# Fitting a nanobody to an isoleucine-bearing strand, edit by edit

An isoleucine on an exposed strand gives this target site its character. It is greasy, branched and uncharged, and several binder loops meet around it. Near it lie a flexible stretch whose backbone can accept or donate hydrogen bonds and a second strand that carries charged side chains. A good binder has to satisfy all three surfaces at once.

The target is an LVIVD repeat-containing protein from Marinoscillum, and the sequence shown may be one domain of it. The binder is a nanobody, a single antibody domain that reaches its target mainly through three loops, CDR1, CDR2 and CDR3. Structures and outcomes alike are computed, not measured: each effect comes from comparing how a structure prediction model rates the interfaces.

Target sequence: MRVLISSLLMAGSLLIGCTDSFEPDFEQESVMGFKPIYADGDQQLALESARAIELAGKIYAYQNLLFVNEVGKGVHIFDNTDPKNPTNLRFLSIPGNNDVAIKKGVMYADSYNDLLALEVTQDTVLLLKRIESVMGFSEEYPFENNSYFECVDPEKGKVVGWERTELEKPKCYRP

Starting nanobody: EVQLVESGGGLVQAGGSLRLSCVASGITISGHTLAWYRQPPGNERDWVATIKDGIKIYADSVKGRFTVSRDNAKNTLYLQMNSLEPEDTATYYCWDSDSKIWGQGTLVTVSS

Residues are numbered sequentially along each chain, not by an antibody scheme. The isoleucine is target Ile59. In the starting model, binder Thr33 (CDR1), Lys52 and Ile55 (both CDR2) all rest against it. Binder Trp95 (CDR3) covers target Leu55 and Glu163 and hydrogen-bonds to the backbone of Ala56. Framework residues Tyr37, Trp47 and Trp102 widen the contact, and CDR3 residues Lys100 and Ile101 reach target Arg164.

Each step below edits the incumbent, the best design so far.

## Step 1: Thr33Ser

With Thr33Ser in CDR1, computed binding goes up, and the edited design becomes the incumbent. Thr33 lies against target Ile59. Ser33 drops a methyl group and only grazes Ile59 and neighboring Gly57. A looser contact does not explain a gain, so the reason stays open; the smaller side chain may simply sit more easily here.

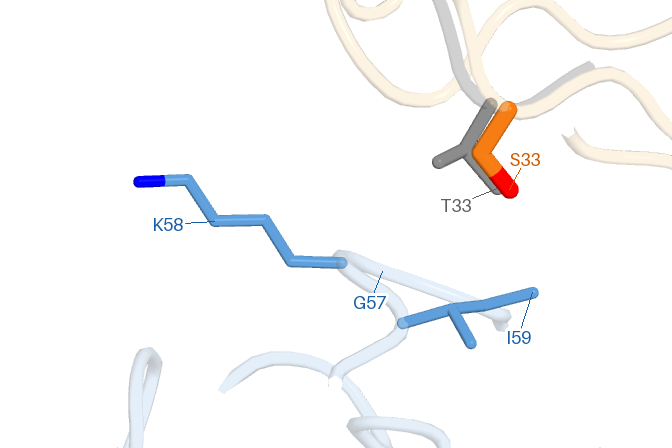
Thr33Ser in the binder, old side chain gray and new one orange, beside target residues Gly57, Lys58 and Ile59 in blue. Only one of the repeated predictions is pictured each time, with dashes for its possible hydrogen bonds; the discussion ignores those that don't recur across predictions.

## Step 2: His32Tyr + Ser97Ala

His32Tyr in CDR1 and Ser97Ala in CDR3 are together predicted to boost binding, and both are carried forward. Residue 32 has no lasting contact with the target in either form. Ser97 touches target Gly57 and hydrogen-bonds to its backbone; Ala97 gives up that bond but keeps the touch. Binder Lys100 also comes to rest on target Val71. Perhaps a small nonpolar side chain suits the spot by Gly57, but the edits arrive together, so neither can claim the gain.

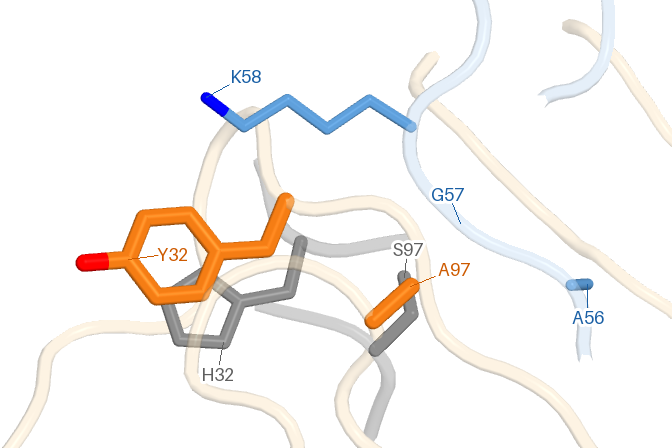
Ser97Ala and His32Tyr in the binder, with target residues Ala56, Gly57 and Lys58.

## Step 3: Ile29Phe + Leu34Gln

For Ile29Phe and Leu34Gln, both in CDR1, predicted affinity holds level, and the incumbent stays. Neither position has a lasting contact with the target, before or after. One edit enlarges a greasy side chain and the other swaps a greasy one for a polar one. That such different changes leave the result flat probably reflects their distance from the target.

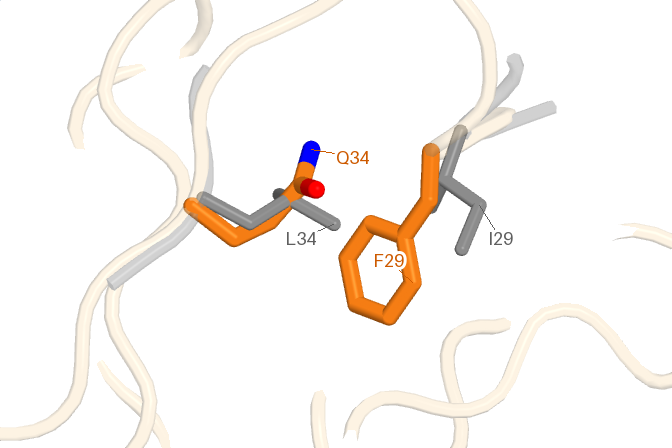
Ile29Phe and Leu34Gln in the binder, with no target residue close enough to be drawn.

## Step 4: Lys52Tyr + Gly54Asp

The calculation disfavors Lys52Tyr combined with Gly54Asp, both in CDR2, and the incumbent is kept. Lys52 lies along target Ile59, and so does Tyr52, so the listed contacts do not account for the drop. Residue 54 stays clear of the target in both forms. One possible reason is the shift in charge, since a positive side chain is lost and a negative one added, but this pair cannot separate the two.

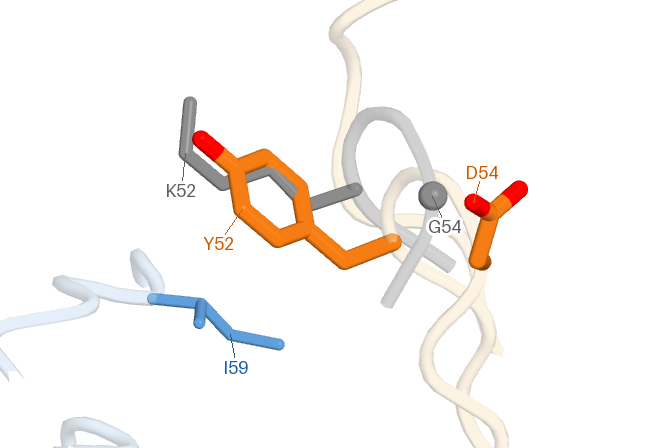
Lys52Tyr and Gly54Asp in the binder, with target residue Ile59.

## Step 5: Leu34Gln

Leu34Gln alone leaves computed binding essentially unchanged, and the incumbent remains. Neither the leucine nor the glutamine makes lasting contact with the target. The likely reading is that this CDR1 position, in this design, tolerates a polar side chain without helping or hurting the interface.

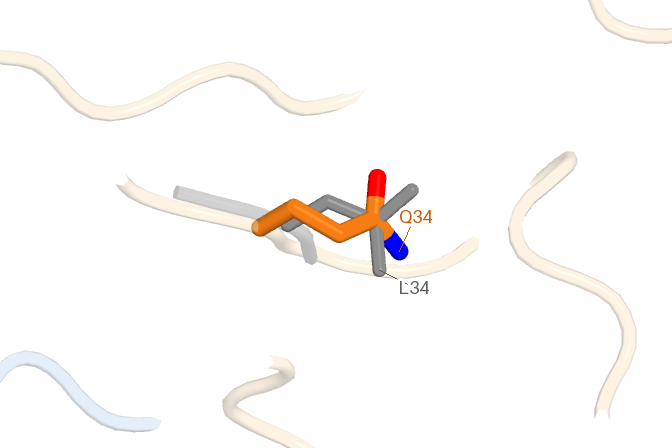
Leu34Gln in the binder, with no target residue close enough to be drawn.

## Step 6: Leu34Gln + Lys52Tyr

With Leu34Gln and Lys52Tyr together, predicted affinity falls, and the pair is set aside. Leu34Gln is flat by itself in step 5, so suspicion shifts to Lys52Tyr, though an effect of the combination remains possible. Tyr52 still lies against target Ile59. What it lacks is lysine's positive charge, which may be what this position misses.

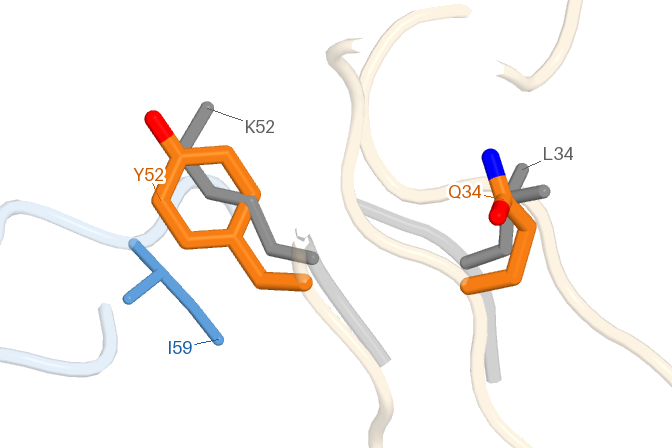
Lys52Tyr and Leu34Gln in the binder, with target residue Ile59.

## Step 7: Ile29Phe + Lys52Tyr

Ile29Phe with Lys52Tyr is predicted to diminish binding by a large margin, so the incumbent stands. Tyr52 again keeps its place on target Ile59, and binder Ser33 even settles more firmly on the same residue. Phe29, like Ile29, stays away from the target. The contacts therefore do not explain the size of the loss; the missing positive charge at position 52 is at most part of the answer.

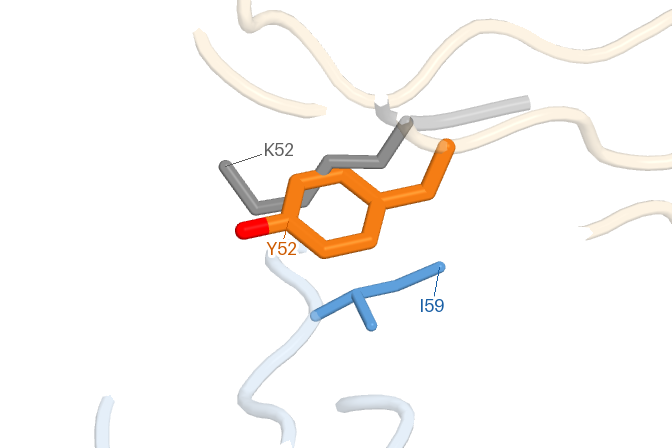
Lys52Tyr in the binder, shown from the design that also carries Ile29Phe, with target residue Ile59.

## Step 8: Ile29Phe

Ile29Phe by itself makes no real difference to computed binding, and the incumbent is unchanged. Neither side chain reaches the target. Framework residue Trp102 does gain a contact with target Thr165, but that brings no clear benefit. Because this edit is neutral alone, the large loss in step 7 points toward Lys52Tyr or its combination with Phe29.

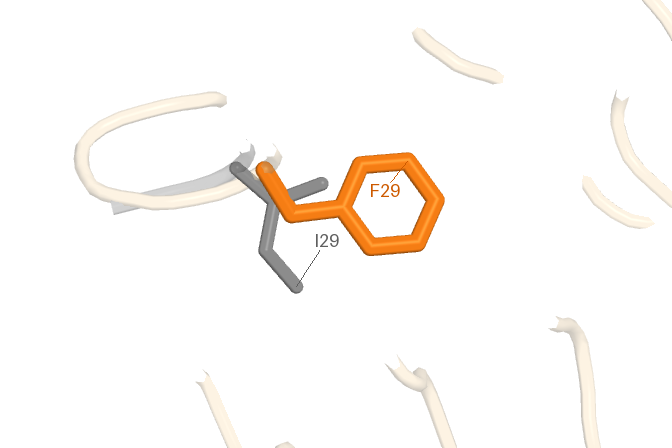
Ile29Phe in the binder, with no target residue close enough to be drawn.

## Step 9: Ser33Arg + Ile101His

Ser33Arg in CDR1 and Ile101His in CDR3 are strongly disfavored by the calculation, and neither is kept. Ser33 lightly touches target Gly57, Lys58 and Ile59, while Ile101 leans on target Arg164. With both edits, the model no longer places the binder reliably, so the new contacts cannot be read. A long, positively charged arginine is a plausible misfit beside Lys58 and greasy Ile59, but the pair leaves the blame shared.

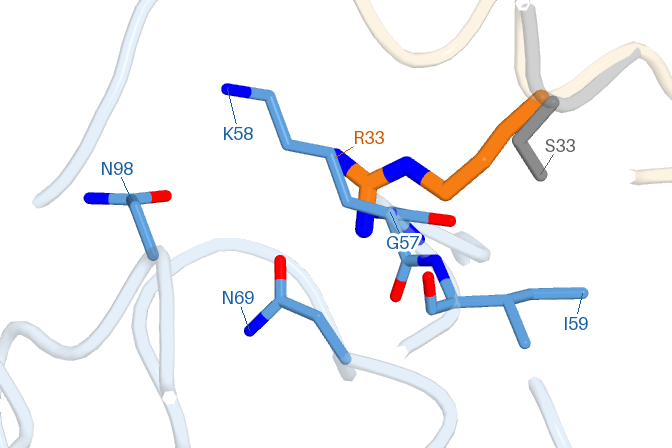
Ser33Arg in the binder, laid onto the earlier design's pose, with target residues Gly57, Lys58, Ile59, Asn69 and Asn98.

## Step 10: Trp95Val

When Trp95Val is made in CDR3, predicted affinity falls steeply, and the incumbent stays. Trp95 covers target Leu55 and Glu163 and hydrogen-bonds to the backbone of Ala56. Val95 holds none of this. Binder Tyr37 also loses its contacts with target Glu54, and Lys100 leaves Val71. A new salt bridge from binder Arg45 to Glu163 does not make up for it. Valine is probably too small, and it has no polar side-chain group to replace the hydrogen bond.

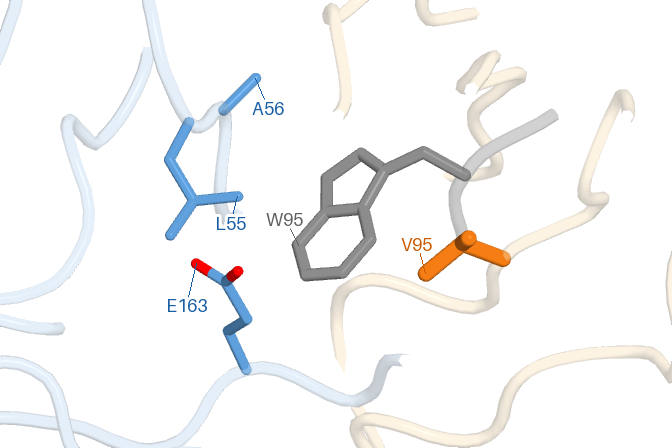
Trp95Val in the binder, with target residues Leu55, Ala56 and Glu163.

## Step 11: Thr28Asp + Lys52Arg

Thr28Asp in CDR1 and Lys52Arg in CDR2 leave predicted affinity about where it was, so the incumbent carries on. Residue 28 stays off the target in both forms. Arg52 keeps the contact with target Ile59 and adds a hydrogen bond to its backbone, while Trp102 gains a touch on Thr165. Arginine preserves lysine's positive charge, which may be why this pair avoids the losses seen with tyrosine at position 52.

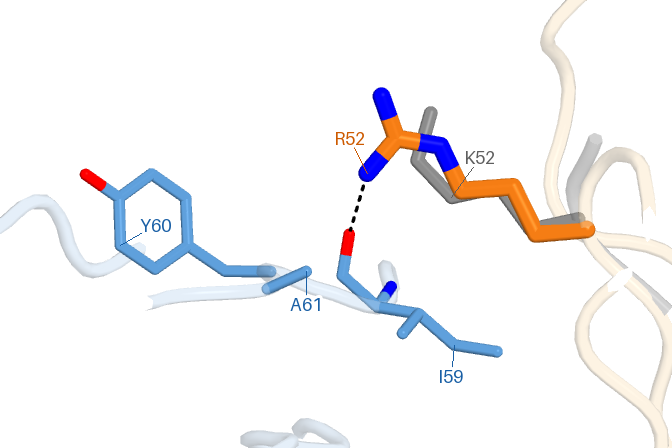
Lys52Arg in the binder, with target residues Ile59, Tyr60 and Ala61.

## Step 12: Trp95Ile

Trp95Ile sends computed binding down sharply, and the incumbent is retained. Like valine, Ile95 keeps no lasting contact with Leu55, Glu163 or Ala56. The damage spreads: Tyr37 comes off Glu54, Trp102 comes off Leu55, and the backbone hydrogen bond between binder Lys100 and target Arg164 disappears. Extra greasy bulk is evidently not enough in the model; the likely need is for tryptophan's broad aromatic ring and its polar group.

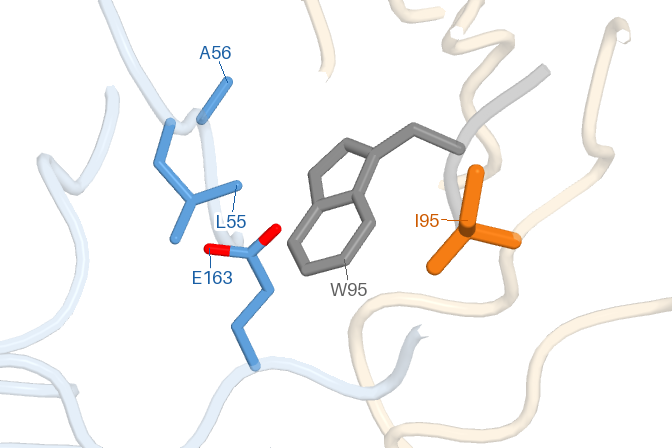
Trp95Ile in the binder, with target residues Leu55, Ala56 and Glu163.

## Step 13: Ser33Thr

Ser33Thr, which restores the starting residue, produces no meaningful change in computed binding, and serine stays in the incumbent. Thr33 rests more firmly on target Lys58 and Ile59, and binder Ile57 gains a contact with Pro86. Yet the opposite edit helps in step 1. Since residues 32 and 97 have changed in between, serine's advantage seems to depend on its surroundings.

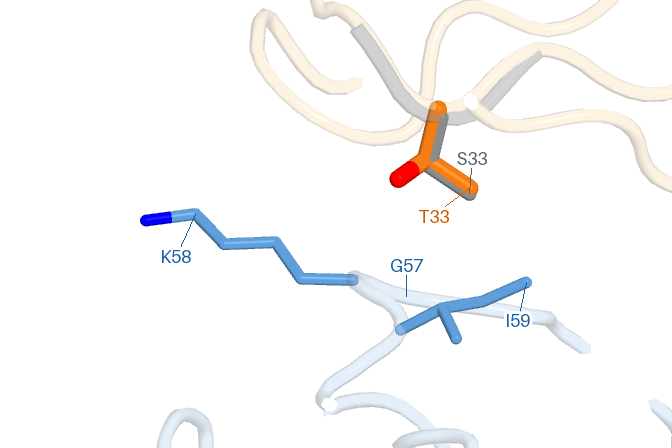
Ser33Thr in the binder, with target residues Gly57, Lys58 and Ile59.

## Step 14: Leu34Gln + Ser99Arg

Leu34Gln with Ser99Arg in CDR3 is favored by the calculation, and the pair enters the incumbent. Neither residue has lasting contact with the target. Elsewhere, Ser33 settles on Ile59, Lys100 on Trp162 and Trp102 on Thr165. Leu34Gln is flat alone in step 5, so the gain depends on Arg99, either by itself or together with Gln34. How it helps is not visible in its own contacts.

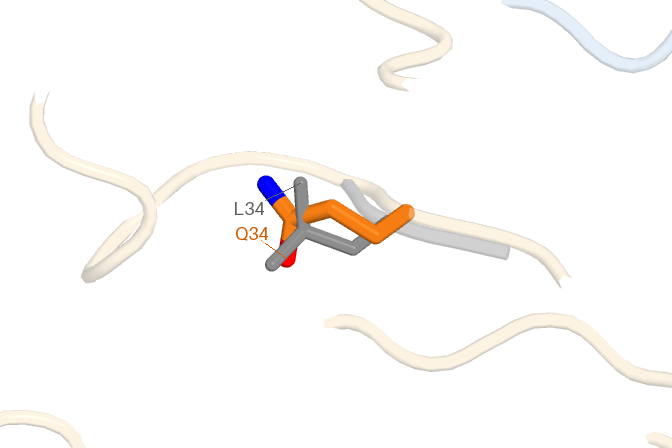
Leu34Gln in the binder, shown from the design that also carries Ser99Arg, with no target residue close enough to be drawn.

## Step 15: Ala97Thr + Ile101Gly

Ala97Thr and Ile101Gly, both in CDR3, are predicted to diminish binding severely, and the incumbent holds. Thr97 touches target Ala56 as well as Gly57, but Gly101 scarcely meets Arg164. Contacts from Ser33 to Ile59, Asp98 to Lys58 and Lys100 to Trp162 are lost too. Glycine has no side chain to cover Arg164, a likely part of the problem, though threonine may share it.

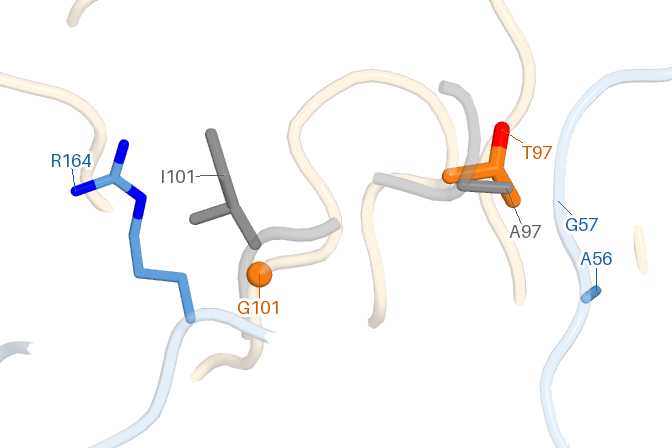
Ala97Thr and Ile101Gly in the binder, with target residues Ala56, Gly57 and Arg164.

## Step 16: Ser33Tyr + Ile101Arg

For Ser33Tyr with Ile101Arg, predicted affinity drops by a wide margin, and the incumbent is left as it was. Ser33 sits on target Ile59 and Ile101 on Arg164, but the edited binder cannot be placed with confidence. Putting a positive arginine near Arg164 invites repulsion, and tyrosine is much bulkier than serine; either could contribute.

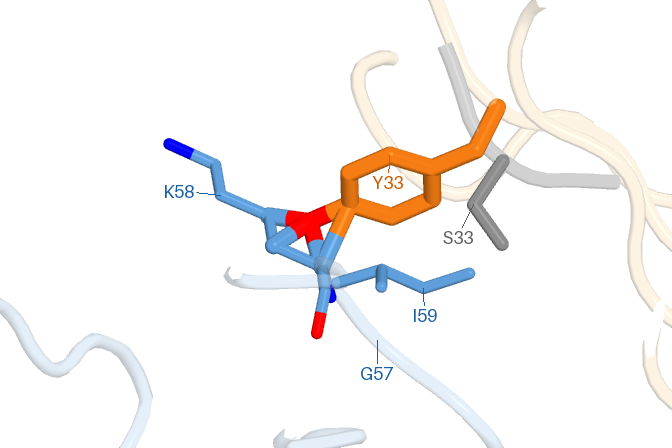
Ser33Tyr in the binder, with target residues Gly57, Lys58 and Ile59.

## The final design

The best design is the incumbent from step 14. It carries Thr33Ser, His32Tyr, Ser97Ala, Leu34Gln and Ser99Arg, and its computed binding is far above that of the start.

Final nanobody: EVQLVESGGGLVQAGGSLRLSCVASGITISGYSQAWYRQPPGNERDWVATIKDGIKIYADSVKGRFTVSRDNAKNTLYLQMNSLEPEDTATYYCWDADRKIWGQGTLVTVSS

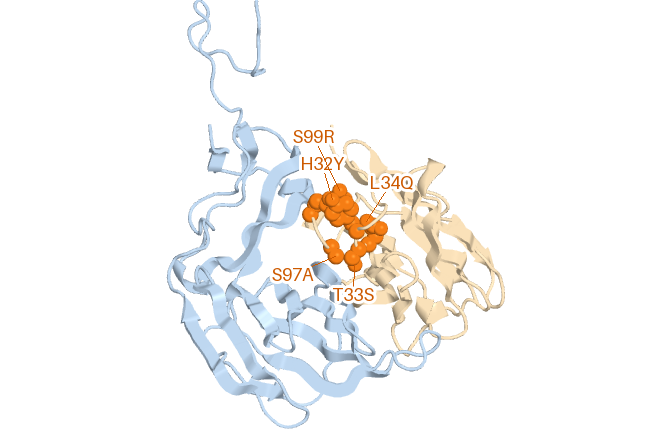
The whole final complex, with the target pale blue, the binder pale orange and the side chains that differ from the start shown as orange spheres.

## What this target wants from a binder

The predictions favor a large aromatic anchor at binder position 95. Tryptophan there spans target Leu55 and Glu163 and bonds to the backbone of Ala56; valine and isoleucine, each tested alone, both fail badly in the model.

Around target Ile59, they favor a small side chain at position 33 and a positive one at 52. Serine and threonine both serve at 33, while arginine and tyrosine appear only in heavily disfavored pairs. At 52, lysine works and arginine is tolerated alongside Thr28Asp, whereas tyrosine accompanies a loss in every pairing tried.

Near Gly57, alanine at position 97 belongs to a favored pair, and threonine to a disfavored one. Isoleucine at 101 is the safer choice against Arg164: histidine, glycine and arginine all coincide with large predicted losses, though never as single edits. Arg99 is worth keeping with Gln34, even though its benefit is unexplained.

Above all, the predictions advise against trading away the tryptophan anchor, and against judging an edit by its own contacts alone.